Mutating an antibody Fv against a DUF2007 domain-containing protein

The target, from an Acidimicrobiia bacterium: MSDDIVEIARYFNIIEGEVACAQLRAEGINAYLKTDNAGGVHPELNFTRGARLMVLAADEERATQIVEAE

The starting heavy and light chains: VH: EVQLVESGGGLVQPGGSLRLSCAASGFTISNRYMHWVRQAPGKGLEWVASIRAKYGVTSYADSVKGRFTISADTSKNTAYLQMNSLRAEDTAVYYCARDKEIRKGGVLLPGMNFEYWGQGTLVTVSS VL: DIQMTQSPSSLSASVGDRVTITCRASQSIDDDLAWYQQKPGKAPKLLIYSASSLQSGVPSRFSGSRSGTDFTLTISSLQPEDFATYYCQQGYTMLPTFGQGTKVEIK

Computed backbone of the complex, before any changes:
């Protein structure tokens, strides 16, 4: 079992990522959103899948199933 | 099996309104990008609008922004396109499409690709 | 917006020919390019996604490739059912755009 952090999904819009993070946290999963916003100088990059959903490696499978669920 | 069935097309005068429906089966629309793509007679494909209801996000082509509204009713598993202030250049076959989920290196990427399409519904805007 | 410039706009070919269609993006779009086939009176059909990945159920004579912002759809041996119009499409942003289309006609 690893404490490593892994990316499980990427979103076009930070709002999507924030909702996904909240969903995972409500299920007891440590999750956070990592943005590839280079100091905020490229706001147009929010449309290039720059919002990255991060979880612990131990939670990867369960977290992926939750965010894939319809 | 995934199916998309568009309805609501017809003849309408300039300045009029029309609502298109896209009834989905074989999947639940809430966590998918649902799209409208149109094709004027004898012309190419033009993306119109997209929605991902789970996350409450929408996007629109500049040509329709402010006039068209995409929405979804997840209890009916149906997406809609409300078209207001219609113009002759909006004359087209309107297709409903569903995204393709793409996975790269174990990472789920959102899909702005059109894996499944309906058969289309014709909208004619004419005096 | 990201402009997709497709060439040629039309071509004539015979059954068995190797056909190549190109698409150029106005900026980097990574591999986020799809190819579609459309026959008259029908909805488009996805052929290639992620620049080079073959959609399930699509014959292996179809292939896609990328060199920088230049993308190529290749039909290795044209069949009678391949006479259609082909479109490229970028999905890199929430504002997807299509190429103008390439009509492949019988010679």
């Amino acid at each position: 079992m690893s404490d490593d952090i892994v990316e499980i999904a990427r979103y076009f819009n930070i709002i999507e990522g924030e909702v996904a993070c909240a969903q995972l946290r409500a299920e007891g999963i440590n999750a956070y959103l990592k943005t590839d916003n280079a100091g905020g100088v490229h706001p147009e990059l929010n449309f290039t899948r720059g919002a990255r959903l991060m979880v612990l490696a131990a939670d990867e499978e369960r977290a992926t199933q939750i965010v894939e669920a319809e | 099996e995934v199916q998309l069935v568009e309805s609501g097309g017809g003849l309408v005068q300039p300045g009029g309104s029309l609502r298109l429906s896209c009834a989905a089966s074989g999947f639940t629309i809430s966590n998918r990008y649902m799209h409208w793509v149109r094709q004027a007679p004898g012309k190419g494909l033009e993306w119109v609008a997209s929605i991902r209801a789970k996350y409450g996000v929408t996007s629109y082509a500049d040509s329709v922004k402010g006039r068209f509204t995409i929405s979804a009713d997840t209890s009916k598993n149906t997406a809609y396109l409300q078209m207001n202030s219609l113009r002759a250049e909006d004359t087209a076959v309107y297709y409903c499409a569903r995204d393709k989920e793409i996975r790269k290196g174990g990472v789920l990427l959102p899909g702005m690709n059109f894996e499944y399409w309906g058969q289309g519904t014709l909208v004619t805007v004419s005096s | 917006d990201i402009q997709m410039t497709q060439s040629p706009s039309s071509l004539s070919a015979s059954v068995g020919d190797r056909v190549t269609i190109t698409c150029r993006a106005s900026q980097s779009i990574d591999d986020d390019l799809a190819w579609y086939q459309q026959k008259p009176g029908k909805a488009p059909k996805l052929l290639i996604y992620s620049a080079s990945s073959l959609q399930s159920g699509v014959p292996s004579r179809f292939s896609g490739s990328r060199s920088g912002t230049d993308f190529t759809l290749t039909i290795s041996s044209l069949q009678p059912e391949d006479f259609a119009t082909y479109y490229c499409q970028q999905g890199y942003t929430m504002l997807p755009t299509f190429g103008q289309g390439t009509k492949v006609e019988i010679k």

The site spans the target's E7–Y11 strand, helical residues including E16, V19, Q23 and E68, and loop residues including F12, F47–R49 and E70. Antibody residues are labelled heavy-chain or light-chain and numbered sequentially along each chain. All structures and binding outcomes here are computed, and none has been measured. Each mutant is compared with the parent sequence, meaning the best design so far.

Heavy-chain Y55 rests against the target's Y11, E16, V19 and A20, and heavy-chain V57 against N13 and E16. True or false: Y55H/V57Y would boost predicted affinity. False; it stays about level. H55 trades the A20 contact for a hydrogen bond to E16, and Y57 reaches F12, but small losses elsewhere may offset these gains.

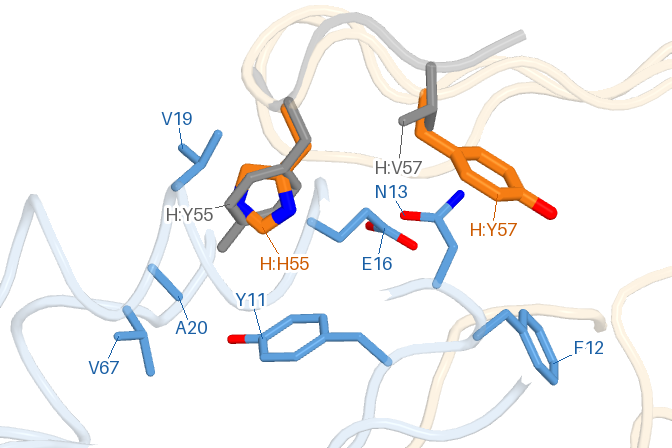
Heavy-chain Y55H/V57Y near Y11, F12, E16 and V19, with old side chains gray, new ones orange and target residues blue. Only one of the repeated predictions is pictured each time, with dashes for its possible hydrogen bonds; a bond that most other predictions lack is treated as absent in the text.

Heavy-chain R103 forms a salt bridge with the target's E68, and light-chain M94 lies against F12 and F47. Does R103K/M94G make the modelled binder less effective? Yes, far less, and no reliable pose emerges. Lysine keeps the charge with less reach, while glycine removes a hydrophobic side chain from two aromatic rings. Either could be responsible.

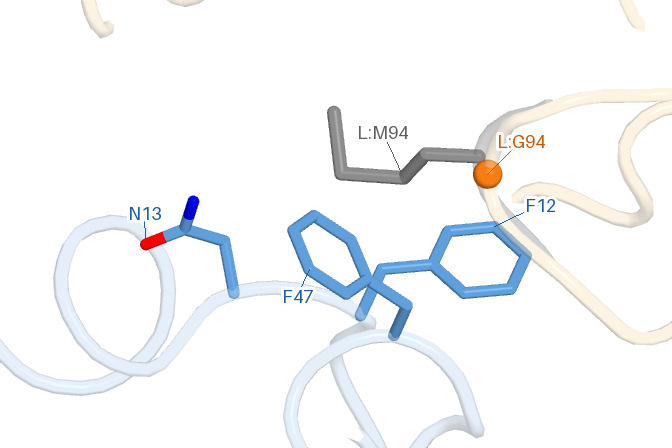
Light-chain M94G, overlaid on the parent's pose, near target F12, N13 and F47.

Heavy-chain T28 touches and hydrogen-bonds to the target's E70, while heavy-chain G106 grazes I8. What does T28S/G106M do to predicted affinity? It reduces it sharply, leaving the pose uncertain. Serine is a modest change, so the likelier cause is losing a glycine that may let CDR-H3 bend.

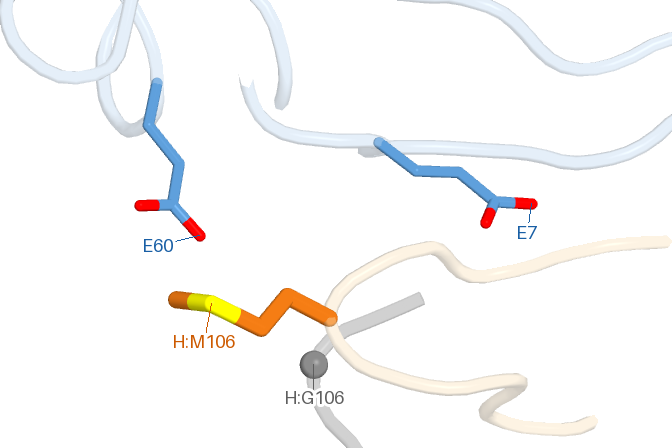
Heavy-chain G106M, overlaid on the parent's pose, with target E7 and E60.

Heavy-chain V57 sits against the target's N13 and E16, and heavy-chain L109 against R10. Would the V57E/L109W mutant be expected to lose grip? Yes, badly, and it finds no dependable pose. Glutamate may be repelled by E16, and tryptophan may crowd the loop.

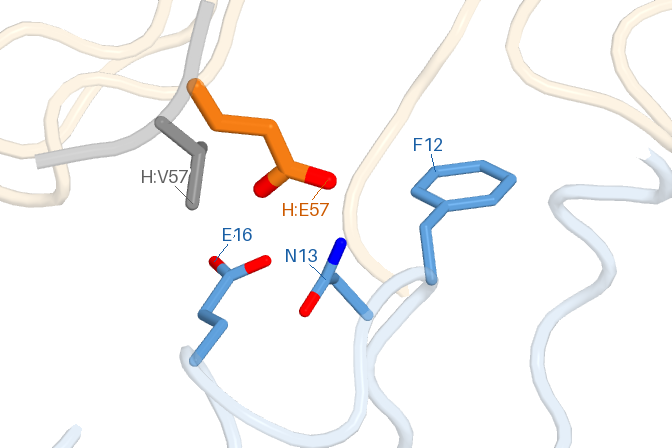
Heavy-chain V57E with target F12, N13 and E16.

Heavy-chain F27 only brushes the target's E70, and heavy-chain E101 lies near the similarly charged E68. Suppose someone claims that F27L/E101P would impair predicted recognition. Are they right? No, it improves. Neither new residue makes a lasting target contact, so the gain may come from removing repulsion or from proline stiffening CDR-H3. Both mutations enter the parent sequence.

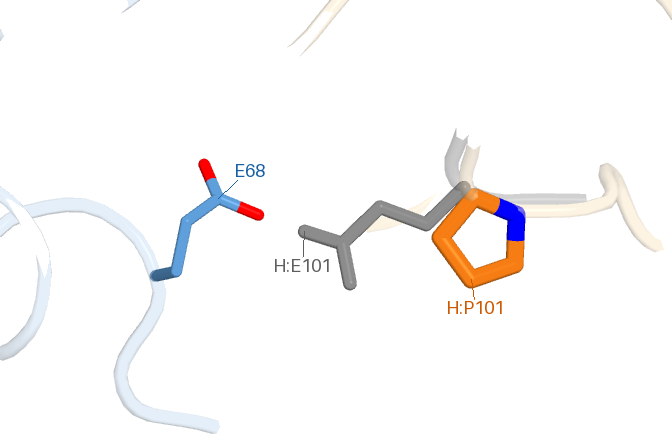
Heavy-chain E101P with target E68.

Heavy-chain Y55 still covers the target's Y11, E16, V19 and A20, while heavy-chain R103 now just skims T64. True or false: Y55F/R103E would raise predicted affinity. False; it goes down. F55 keeps the tyrosine's contacts, and E103 has no stable partner. Placing a negative charge near the acidic end of the target is the more plausible cost.

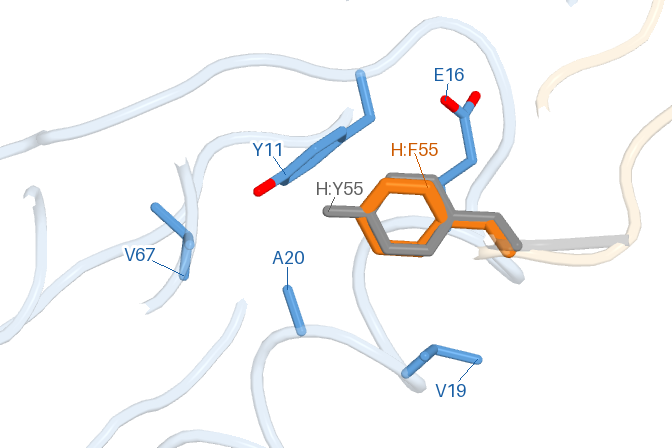
Heavy-chain Y55F with target Y11, E16, V19 and A20.

Heavy-chain T28 hydrogen-bonds to the target's E70, and heavy-chain K54 to Q23 and the V67 backbone. Does T28N/K54R render the binder less effective in the model? No, about equally effective. N28 still touches E70, while R54 keeps the Q23 bond and reaches the I66 and A69 backbones. Either long, basic side chain seems able to serve these polar partners.

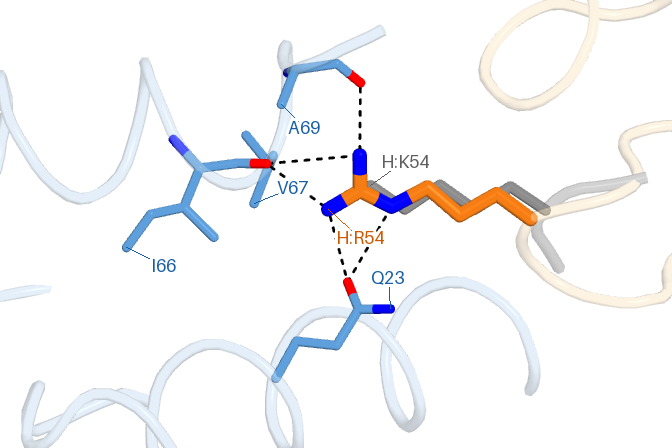
Heavy-chain K54R with target Q23, I66, V67 and A69.

Heavy-chain L108 makes backbone hydrogen bonds with the target's I8 and R10 and leans on A9 and E68. Heavy-chain P110 nestles against R10, Y11, F12 and R49, bonding to R49 through its backbone. What does L108M/P110E do to computed affinity? It leaves it about the same. M108 reproduces leucine's contacts, and E110 keeps only the R49 bond, suggesting that proline's packing is dispensable.

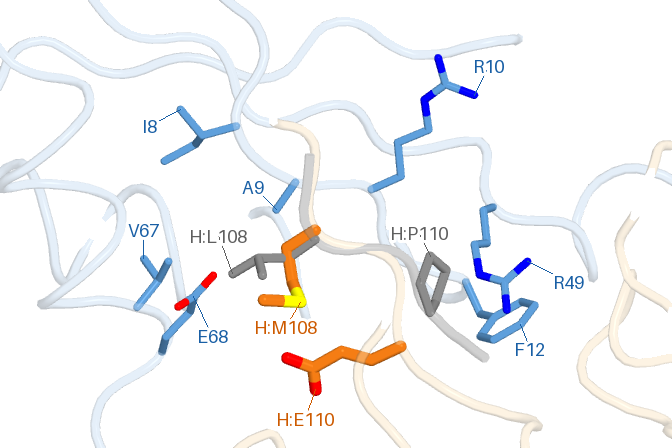
Heavy-chain L108M/P110E with target I8, A9, R10, R49 and E68.

Heavy-chain G111 lightly touches the target's F12 and R49, and light-chain D32 forms a salt bridge with R49. Would G111Y/D32W loosen the predicted grip? No, it stays much the same. Y111 only grazes F12, and W32 has no consistent contact. The salt bridge appears expendable here, though added heavy-chain packing against I8 and R10 may compensate.

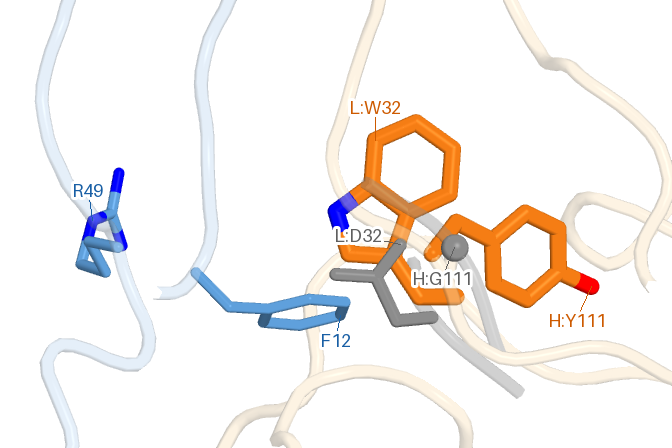
Light-chain D32W and heavy-chain G111Y with target F12 and R49.

Heavy-chain Y55 lies across the target's E16 helix, and heavy-chain L108 pairs with the strand at I8 and R10. Is it true that Y55R/L108D would impair modelled recognition? True, and severely. The pose shifts, and although R55 forms a salt bridge with E68, D108 loses the strand pairing and scarcely meets E68. An acid probably fits poorly where a hydrophobic side chain lay against A9 and E68.

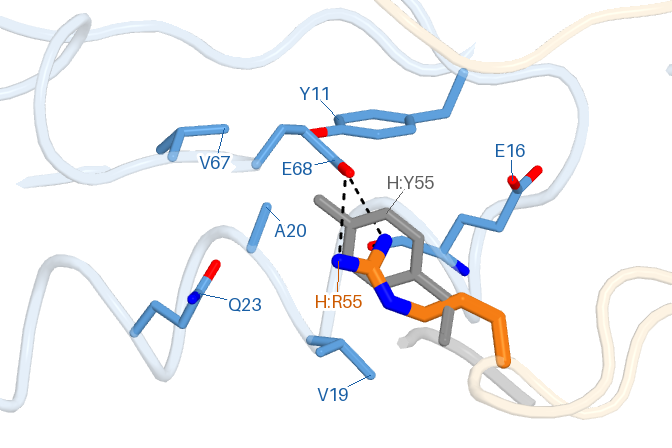
Heavy-chain Y55R with target E16, V19 and E68.

Heavy-chain Y55 contacts the target's Y11, E16, V19 and A20, and heavy-chain P110 contacts R10–F12 and R49. True or false: Y55A/P110L would boost predicted affinity. True; it goes up. A55 touches only E16 and L110 keeps only the backbone bond to R49, but heavy-chain T28, R32 and Y33 gain contacts with E70, E68 and E16, respectively. Losing one or both rings may let the loops settle better. Both mutations join the parent sequence.

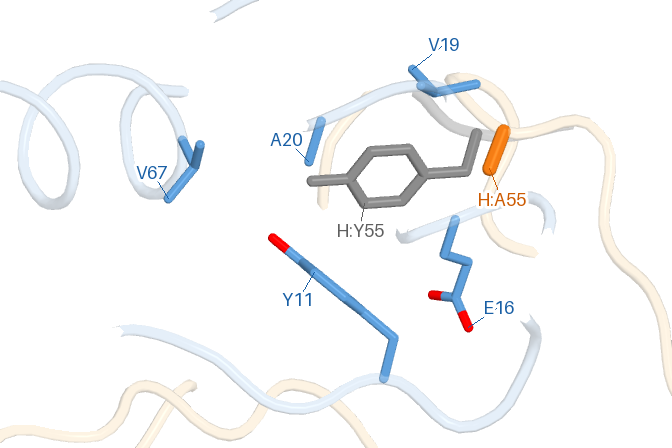
Heavy-chain Y55A with target Y11, E16, V19 and A20.

Heavy-chain L109 now rests on the target's R49, which also hydrogen-bonds to the backbone of light-chain G91. Does L109A/G91R make the predicted binding less effective? Yes, far less. A109 hardly reaches R10, and R91 touches F12 but brings positive charge close to R49. Repulsion and lost packing could both contribute.

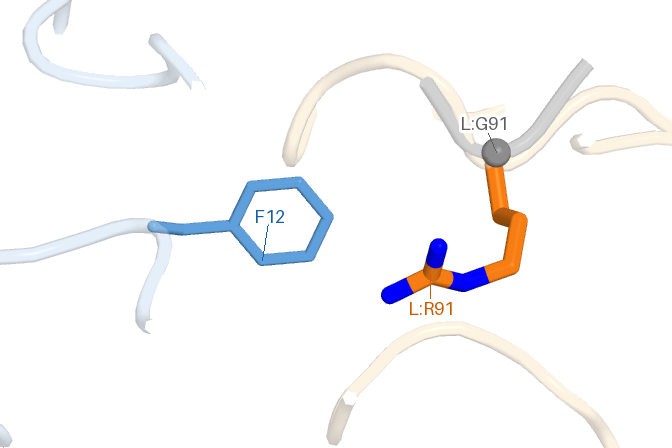
Light-chain G91R with target F12.

Heavy-chain T28 bonds to the target's E70 through its backbone, and heavy-chain V57 touches N13, I15 and E16. What does T28F/V57T do to predicted affinity? Very little. F28 preserves the backbone bond and lies against E70, while T57, close to valine in shape, retains I15 and E16. Both positions appear to allow some variety.

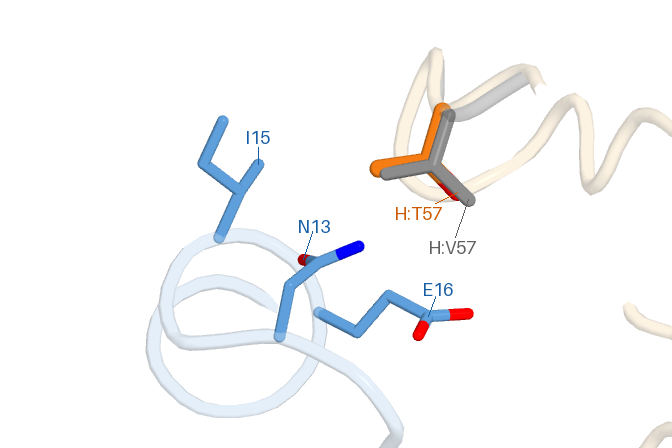
Heavy-chain V57T with target N13, I15 and E16.

Heavy-chain V107 sits against the target's E7 and A9, and heavy-chain G111 skims F12 and R49. Would V107T/G111I be expected to lose grip? Yes, it would loosen. T107 adds hydrogen bonds to E7 and I111 remains marginal, while heavy-chain T28 and R32 lose bonds to E70 and E68. The local contacts do not explain the decline, and position 111 has already accepted a bulky tyrosine.

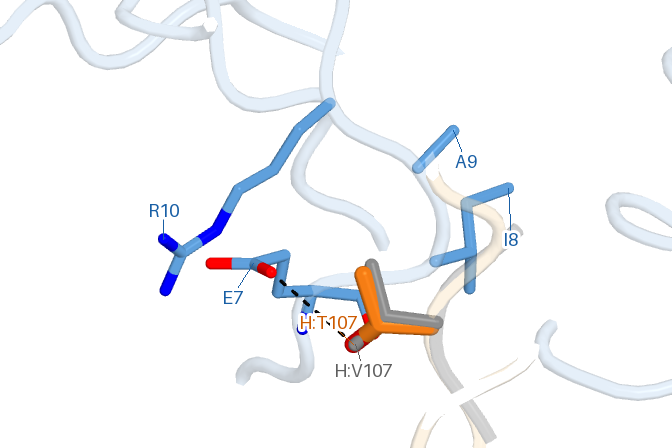
Heavy-chain V107T with target E7, I8, A9 and R10.

Heavy-chain V107 touches the target's E7 and A9, and light-chain T93 touches F47. Is it true that V107W/T93M would impair predicted recognition? Yes, greatly. M93 stays with F47, but the pose changes: W107 moves to R10, Y11, F12 and G50, and heavy-chain G106 now pairs with R10. Tryptophan is probably too large for valine's place, pushing the loop out of register.

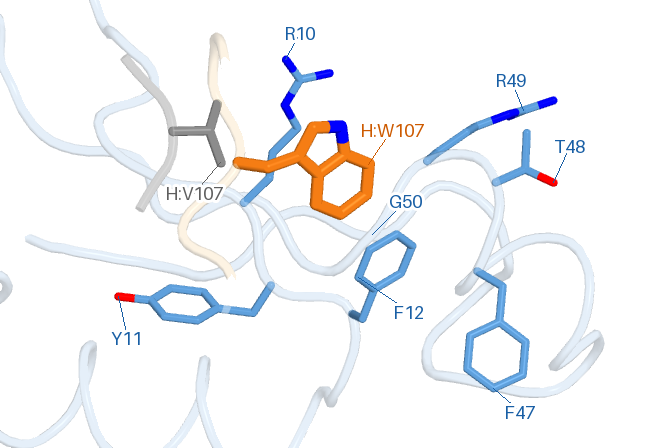
Heavy-chain V107W, with the parent overlaid on the new pose, near target R10, Y11, F12 and G50.

Heavy-chain R103 forms a salt bridge with the target's E68 in this parent, and heavy-chain L110 bonds through its backbone to R49. True or false: R103T/L110P would increase predicted affinity. False; it falls steeply. The pose moves, T103 barely reaches E68, and P110 regains its packing against R10–F12 and R49 without the backbone bond. Earlier parents accommodated proline, so losing arginine is the stronger suspect, although both may matter.

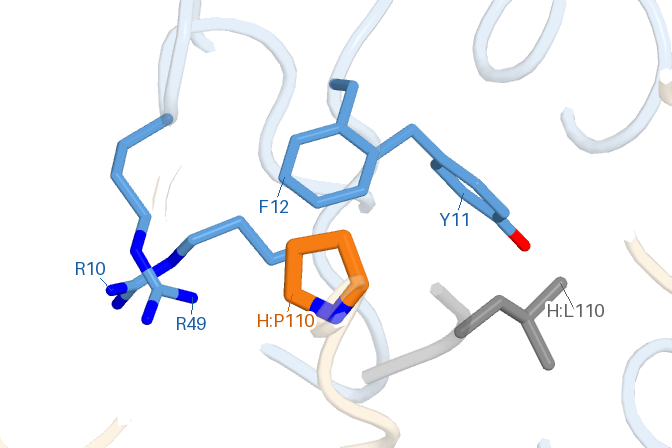
Heavy-chain L110P with target R10, Y11, F12 and R49.

The best design carries heavy-chain F27L/Y55A/E101P/P110L. It is predicted to bind far better than the starting design, with a confidently modelled interface.

Its sequence is: VH: EVQLVESGGGLVQPGGSLRLSCAASGLTISNRYMHWVRQAPGKGLEWVASIRAKAGVTSYADSVKGRFTISADTSKNTAYLQMNSLRAEDTAVYYCARDKPIRKGGVLLLGMNFEYWGQGTLVTVSS VL: DIQMTQSPSSLSASVGDRVTITCRASQSIDDDLAWYQQKPGKAPKLLIYSASSLQSGVPSRFSGSRSGTDFTLTISSLQPEDFATYYCQQGYTMLPTFGQGTKVEIK

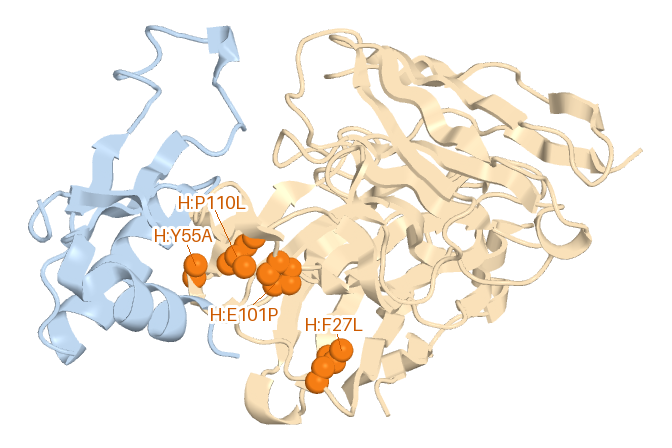
The final complex, with the target pale blue, the binder pale orange and side chains that differ from the start as orange spheres.

Since every mutant changes two residues, what this target wants from each position remains an inference. The predictions favor a CDR-H3 that pairs with the target's I8 and R10 through the backbone of heavy-chain 108, with leucine or methionine there and heavy-chain G106, V107 and L109 retained. They favor positive charge facing the target's acids: heavy-chain R52 at E16, R103 at E68, and R32 and R98 at E70. Every mutant that replaces R103 fares worse in the model.

They also favor lysine or arginine at heavy-chain 54 for Q23, and heavy-chain Y33 and M112 and light-chain M94 as hydrophobic cover for F12, with M94 also reaching F47. Alanine suffices at heavy-chain 55, and leucine suits 110. The changes to avoid, on these predictions, are acids near E16 or E68, positive charge at light-chain 91 beside R49, and bulky residues at heavy-chain 106, 107 or 109.